Target (DUF2771 family protein, *Streptomyces*): MTVAFLSGTRRRATAAVAVVGAGLLTLTACEKPTPVATLTIGTESVNTEAACYNDGKPLAKDVYDACMKETGKTLEVDPDLPLRIGVDPAIAENGWVLGVEGSLSNEAEESKKTYQSVNSRAFFPPGGQDKLRLQVVEVKNQQPVGVWQFQLKKKG
Starting binder (minibinder, 93 residues): SNMEEVGLTKEQLKEIFKKFYKILEDIKKELKENEDDEEEKEKISNKYFDKLFALREEFGIADILYYDMLLAVIVVEGNDPKKLVRGLMKKYL

Modelled complex:
Amino acid sequence: MTVAFLSGTRRRATAAVAVVGAGLLTLTACEKPTPVATLTIGTESVNTEAACYNDGKPLAKDVYDACMKETGKTLEVDPDLPLRIGVDPAIAENGWVLGVEGSLSNEAEESKKTYQSVNSRAFFPPGGQDKLRLQVVEVKNQQPVGVWQFQLKKKG
Amino acid sequence: SNMEEVGLTKEQLKEIFKKFYKILEDIKKELKENEDDEEEKEKISNKYFDKLFALREEFGIADILYYDMLLAVIVVEGNDPKKLVRGLMKKYL
């Protein structure tokens, strides 16, 4: 008997390959990949599996708090182009909200859409910083179940 | 506690949220009036982000509050401005 699941990083589920030739086969434990979120602007895009995910179940508070402080992949953002947010159907089915620097919109209805466009100028006010963290947070029954992390960097 | 983090008085926060409520109402109305015109919606968004930038400068609004307000503007089309502002008031007041 062997467990198998797929990791979002795919490399976390390292095969125990060394025992294959011993006449007793063991299946490697594989972690299940998480749903994917994608940011696109112009011809540029980045995608990622969740920074934290518990197979669609609510996250423990300490796991969520740590995960919300992480930094994800960087996307350079031309403020004159719309930023496009795409999420796998599993994320949209439960619903998701946008976060910026770990803050979520209070009292906002979760989005059930797989796709949303946002104005990029908003992230980079005059005299502000040229980088910020952007989160997609999947929510079920008002509890976070997954976090996807990105970093936006103002282009030029 | 949250007033302490943003360095603003209760009276300043109330004035900010009053002005911000008007911004949210106005942008939502203009976006709805132009919902079939993607180019015009982008111009409307730019106009109201400029107003948000001006409000930020007027009161010296710290990033933590600014990003909360930004998120409310981003989602305003699908949400009630009154509920969004009440959420901010509950967090900061």

The binding site on the target combines strand residues L98, G99, V100, V118 and L132, the short helical stretch R121–F123, and loops that include S103–E109, N119 and P125–Q129. It is therefore part greasy, part polar, with acidic E107 and E109 at one edge and basic R121 at another. The binder covers it mainly with helices 3 and 4. In the starting model, helix 3 places E42, S45, N46, F49 and D50 near N119 and R121, while F53 and R56 lie over the prolines P125 and P126. Helix 4 contributes Y66, Y67, L70, L71, I74 and V75, which run across the strands and F123 toward A108. N79 and K83 reach the acidic loop. All structures and binding effects described here are computed from models, and none has been tested by experiment.

The first design carries one mutation in helix 4 of the binder, L71→F, and computed binding goes down sharply. L71 sits against L98, V100, L104 and S105 of the target. F71 still meets most of this surface and adds G99, but loses L104. The bulk of the ring may suit this spot less well than leucine, although the contacts alone do not account for so large a drop. The starting binder remains the current lead.

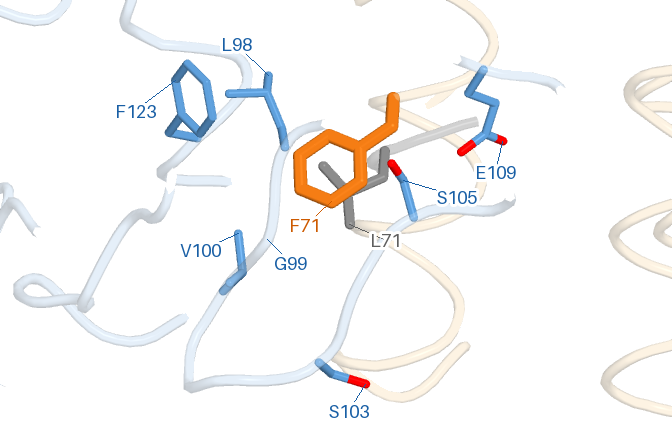
Close-up of L71→F, with the old side chain in gray, the new one in orange and target residues, including L98, G99, V100 and S105, in blue. These views use one predicted model apiece and draw its polar contacts as dashes; only those that persist from model to model count as bonds in the text.

The next design changes the neighboring helix 4 residue, L70→K, and is strongly disfavored by the calculation. L70 rests on A122 and F123 of the target, a nonpolar patch. K70 has no reliably modeled position there, probably because a charged side chain gains little from such greasy surroundings. The mutation is not kept.

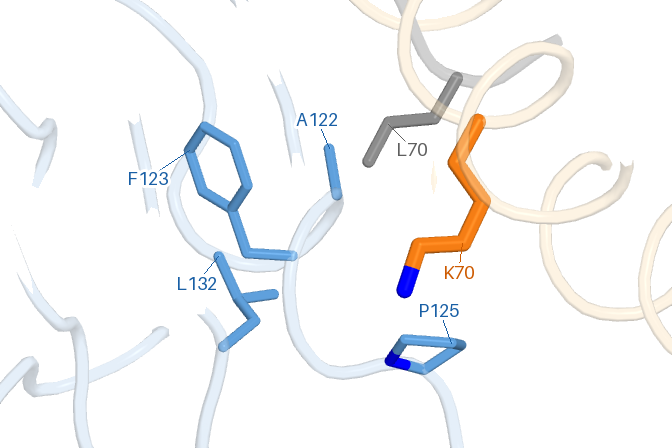
Close-up of L70→K near target residues A122, F123, P125 and L132.

Two helix 4 mutations come together in the following design, Y67→L and L71→S, and they are predicted to destabilize the complex by a wide margin. In the lead, Y67 covers V100 and E101, while L71 fills the space by L98, V100, L104 and S105. Neither replacement is placed with confidence. The pair removes an aromatic ring and a sizeable nonpolar side chain, a likely source of the loss, but the design cannot divide the blame between them. The lead is unchanged.

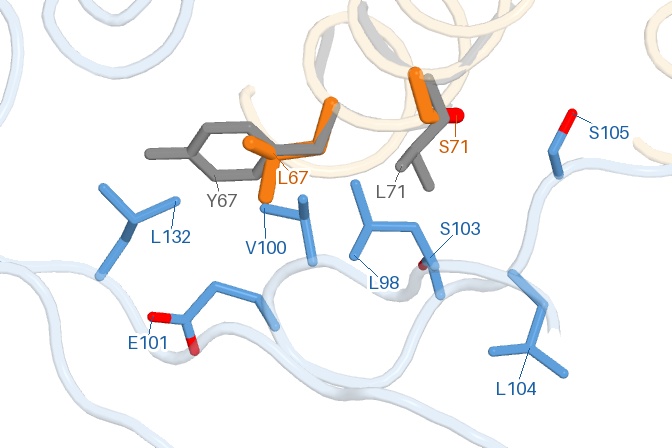
Close-up of Y67→L and L71→S, laid onto the earlier design's pose, with target residues V100, E101, L104 and S105 among those drawn.

Another pair, F53→H in helix 3 and L71→M in helix 4, leaves computed binding essentially level. F53 lies against R121, P125 and P126; H53 keeps P125, reaches G127 and hydrogen-bonds to that residue's backbone. M71 retains L98, V100 and S105, trading L104 for S103. Elsewhere, E42 and N46 lose their hydrogen bonds to N119 and R121, while R56 gains one to Q129. These gains and losses may roughly cancel. The lead stands.

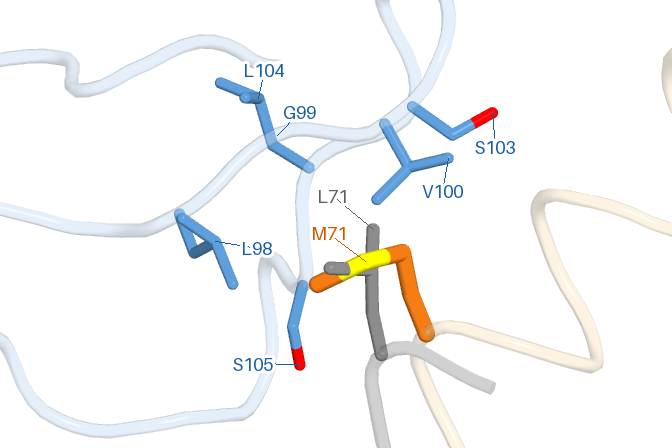
Close-up of L71→M, from the design that also carries F53→H, beside target residues L98, V100, S103 and S105.

F53→I and A72→Y, in helices 3 and 4, are also neutral by the score. I53 makes only slight contact with R121, A122 and P126, less than the phenylalanine does. At position 72, where alanine has no steady partner, tyrosine settles against S105 and E107. This new contact may offset the weaker one at 53, though the two effects are not separated. Neither mutation is carried forward.

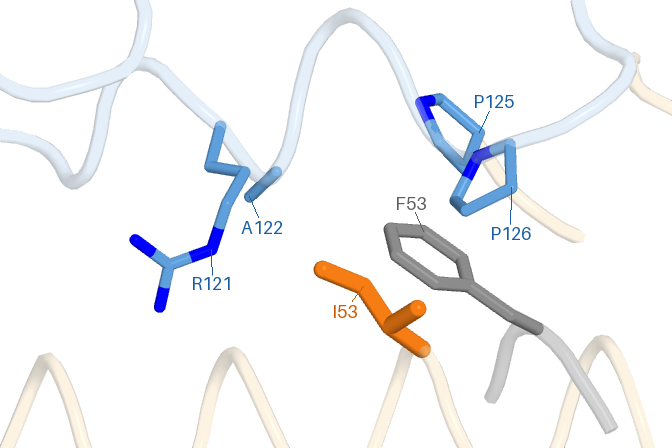
Close-up of F53→I near target residues R121, A122, P125 and P126.

The next design joins N79→R, in the loop after helix 4, with L88→D in helix 5, and it is far inferior by the score. N79 touches A108 and hydrogen-bonds to the backbone of E109, whereas L88 only grazes N106. Neither new side chain has a dependable modeled position. Losing the compact polar contact at 79 may matter, as may placing a new negative charge near an acidic loop; the pairing leaves this open. The lead is retained.

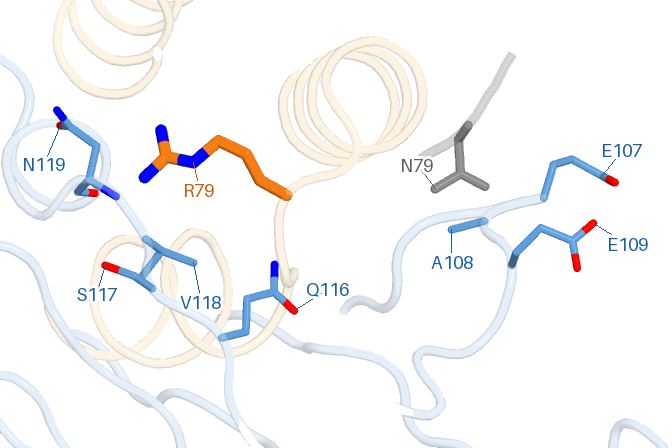
Close-up of N79→R, laid onto the earlier design's pose, near target residues E107, A108 and E109.

In helix 3, E42→I and R56→A together are computed to be unfavorable, a plain loss rather than a drastic one. The side-chain hydrogen bond from E42 to N119 is replaced by one from the backbone of I42. R56, which lies on P125 and hydrogen-bonds to the backbone of P126, becomes an alanine with no steady contact, presumably because it is too short to reach. N46 also loses its hydrogen bond to R121. The share due to each mutation is unknown, and both are dropped.

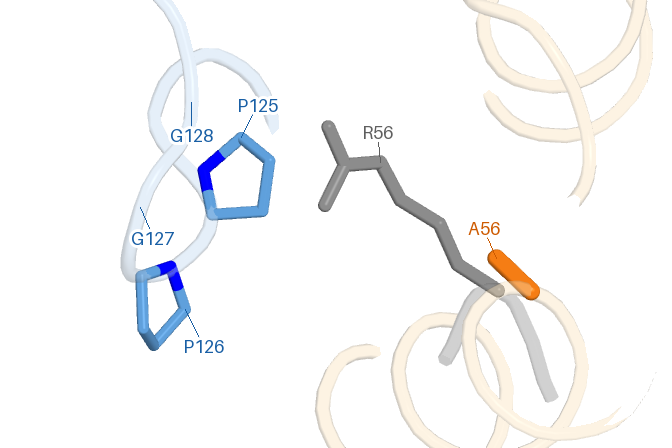
Close-up of R56→A near target residues P125, P126, G127 and G128.

I74→L, in helix 4, makes little difference to computed binding. I74 nestles between V118 and F123; L74 keeps F123 but gives up V118. The two side chains are equally nonpolar and similar in size, which fits the even result. Isoleucine stays in the lead.

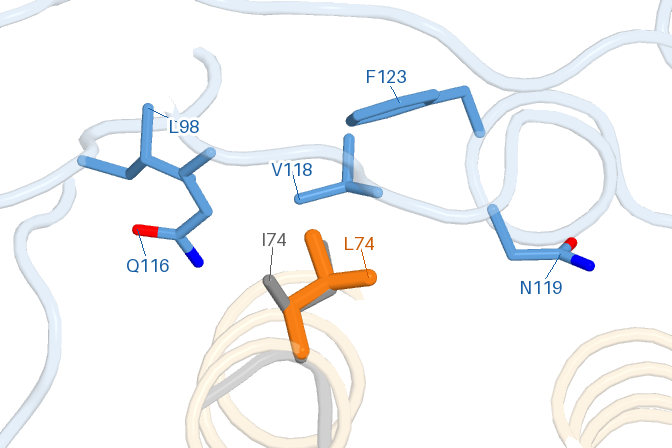
Close-up of I74→L near target residues L98, V118 and F123.

E57→D in helix 3 and L84→F in helix 5 form the next design, which the calculation neither favors nor disfavors. Residue 57 has no steady target contact in either form. L84 only skims N106, E107 and A108, while F84 lies more firmly on E107 and A108. That small gain may be balanced by R56, which loses its hydrogen bond to the backbone of P126. The lead does not change.

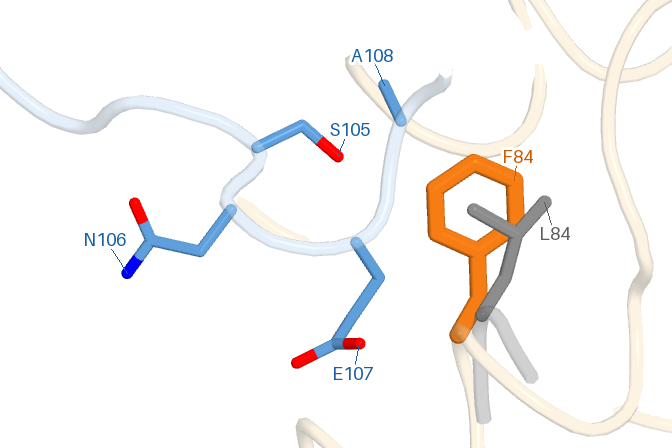
Close-up of L84→F near target residues S105, N106, E107 and A108.

With F53→Q alone in helix 3, computed binding again holds steady. Q53 keeps P125 but leaves R121 and P126. R56 shifts too, exchanging its contacts with P125 and P126 for a hydrogen bond to Q129. A polar side chain may be tolerated here because the site mixes prolines with polar groups. The mutation is not adopted.

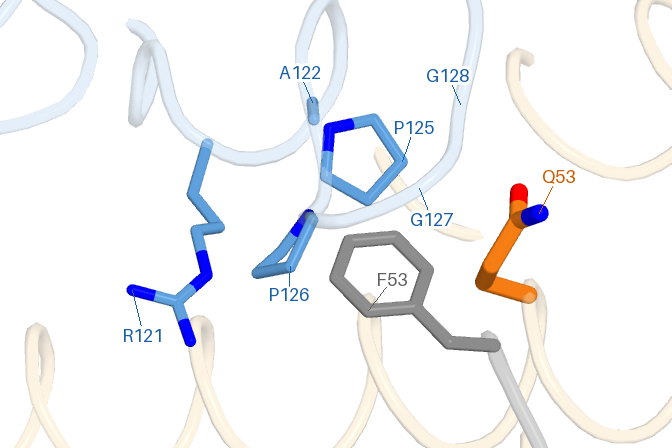
Close-up of F53→Q near target residues R121, P125, P126 and G127.

Y67→M, a single mutation in helix 4, is predicted to destabilize the complex severely. Tyrosine covers both V100 and E101; methionine keeps only V100. A new salt bridge from K90 to E107 does not compensate. The loss of the aromatic ring and its hydroxyl is a reasonable explanation. Y67 remains in the lead.

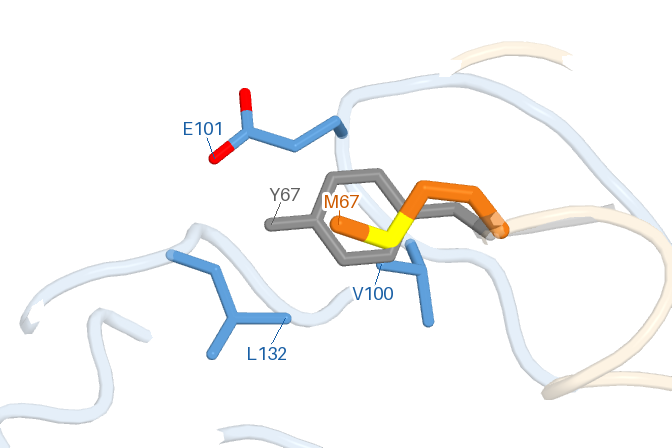
Close-up of Y67→M near target residues V100, E101 and L132.

F49→W in helix 3 and I64→M in helix 4 are combined next, and the design is superior by the score. W49 rests on N119 and A122, just as F49 does, and residue 64 has no steady target contact before or after. The contacts therefore do not explain the gain, and it cannot be assigned to either mutation. Both are carried forward, so the current lead now has W49 and M64.

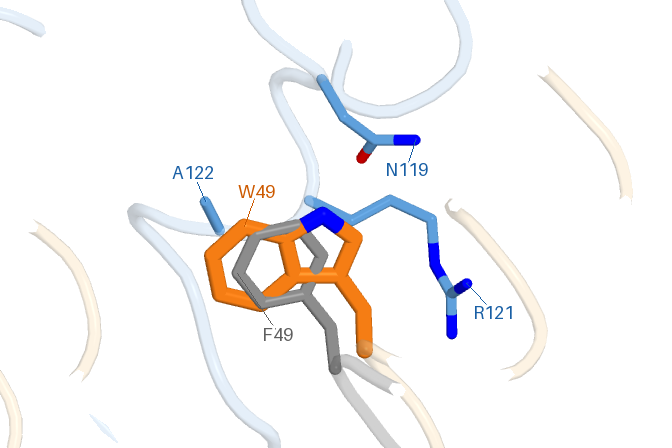
Close-up of F49→W near target residues N119, R121 and A122.

In this new lead, L71→M on its own sends computed binding down steeply, unlike its earlier neutral showing beside F53→H. M71 keeps V100, L104 and S105, gains G99 and S103, and loses L98. Y67 also lets go of E101, though it gains a hydrogen bond to the backbone of F123. With so much contact preserved, the size of the drop is unexplained. L71 is kept.

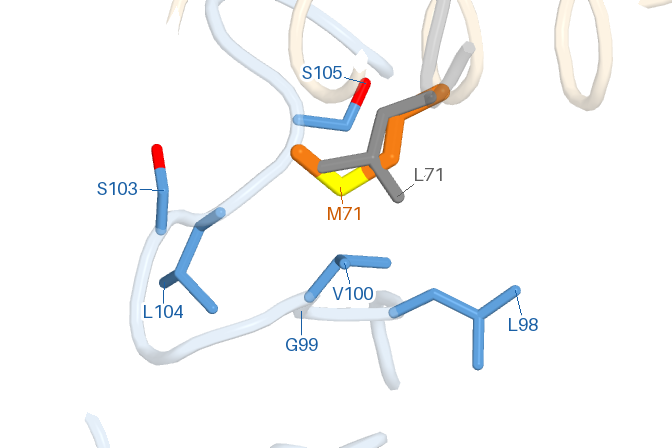
Close-up of L71→M in the W49, M64 background, near target residues L98, G99, V100, S103 and L104.

V75→A, also in helix 4, gives a design on a par with the lead. Valine sits on A108, and the smaller alanine touches it only lightly. This contact probably contributes little to the computed binding. Valine is retained.

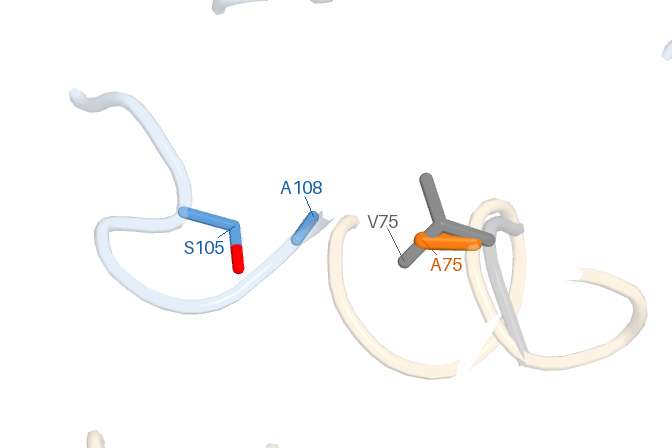
Close-up of V75→A near target residues S105 and A108.

W49→T in helix 3 is favored by the calculation. The large ring that lay on N119 and A122 gives way to a small side chain that hydrogen-bonds to N119 and rests on R121 and A122. S45 also gains a hydrogen bond to N119, and Y67 one to the backbone of F123. A compact side chain with a hydroxyl seems well matched to this partly polar corner. T49 joins M64 in the current lead.

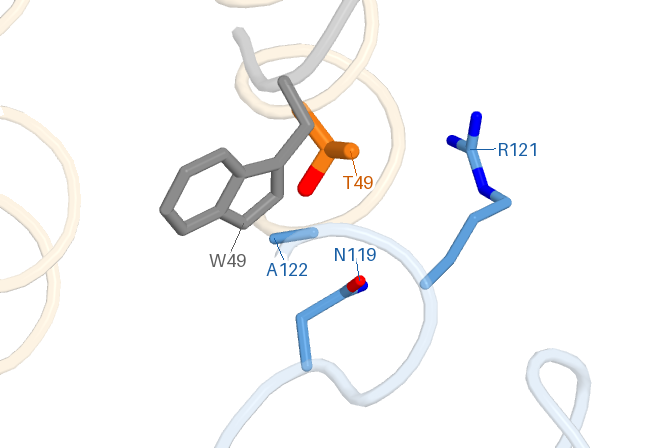
Close-up of W49→T near target residues N119, R121 and A122.

D50→P, one position along helix 3, leaves the score about where it was. The salt bridge from D50 to R121 disappears, as do the hydrogen bonds from N46 to R121 and from S45 to N119; E42 gains one to S117. Such losses would ordinarily suggest weaker binding, so the contacts do not explain the level result. The mutation is not carried forward.

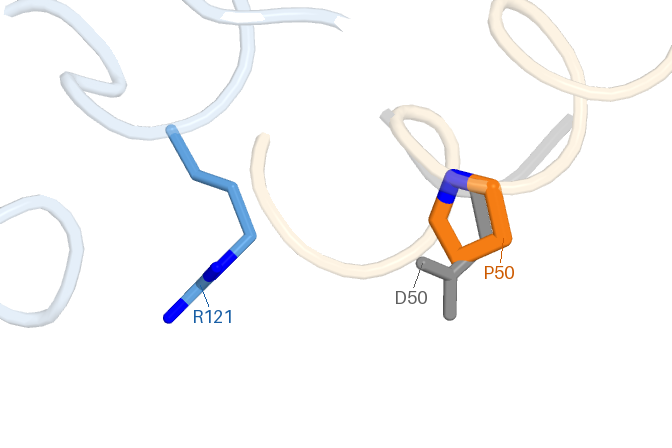
Close-up of D50→P near target residue R121.

The best design is thus the starting binder with F49→T and I64→M, and its computed binding is far superior to that of the start.
Final binder: SNMEEVGLTKEQLKEIFKKFYKILEDIKKELKENEDDEEEKEKISNKYTDKLFALREEFGIADMLYYDMLLAVIVVEGNDPKKLVRGLMKKYL

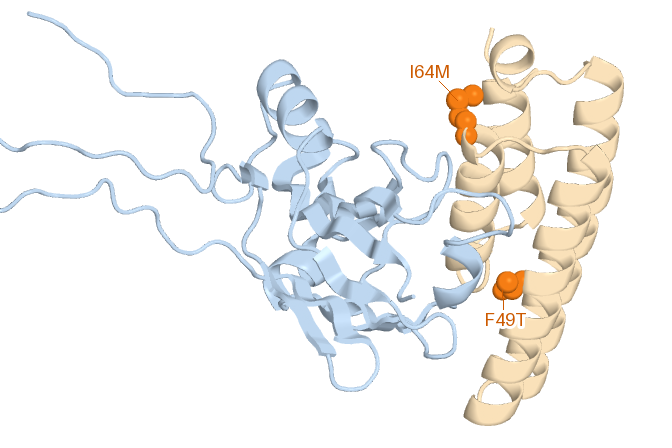
The whole final complex, with the target in pale blue, the binder in pale orange and the side chains that differ from the start, T49 and M64, as orange spheres.

Taken together, the predictions favor a binder that presents a nonpolar and aromatic face from helix 4 and a more polar one from helix 3. Position 67 calls for tyrosine, which in the final model meets V100, F123 and L132; both designs without it fall far behind, one of them also altered at 71. Position 70 calls for a nonpolar side chain against A122 and F123, and lysine is best avoided. Leucine is the safest choice at 71: phenylalanine is strongly disfavored, and methionine is level in one setting and poor in another. At 74, isoleucine and leucine serve about equally well.

On helix 3, a small side chain able to hydrogen-bond, such as threonine, is favored at 49 beside N119 and R121. Position 53 is forgiving, since histidine, isoleucine and glutamine all come out level, the first two alongside a second mutation. D50 forms a salt bridge with R121, yet its loss costs nothing clear in the calculation. Keeping R56 over P125 and N79 near E109 is prudent, though the evidence for each comes from paired mutations. The benefit of M64 remains unresolved for the same reason.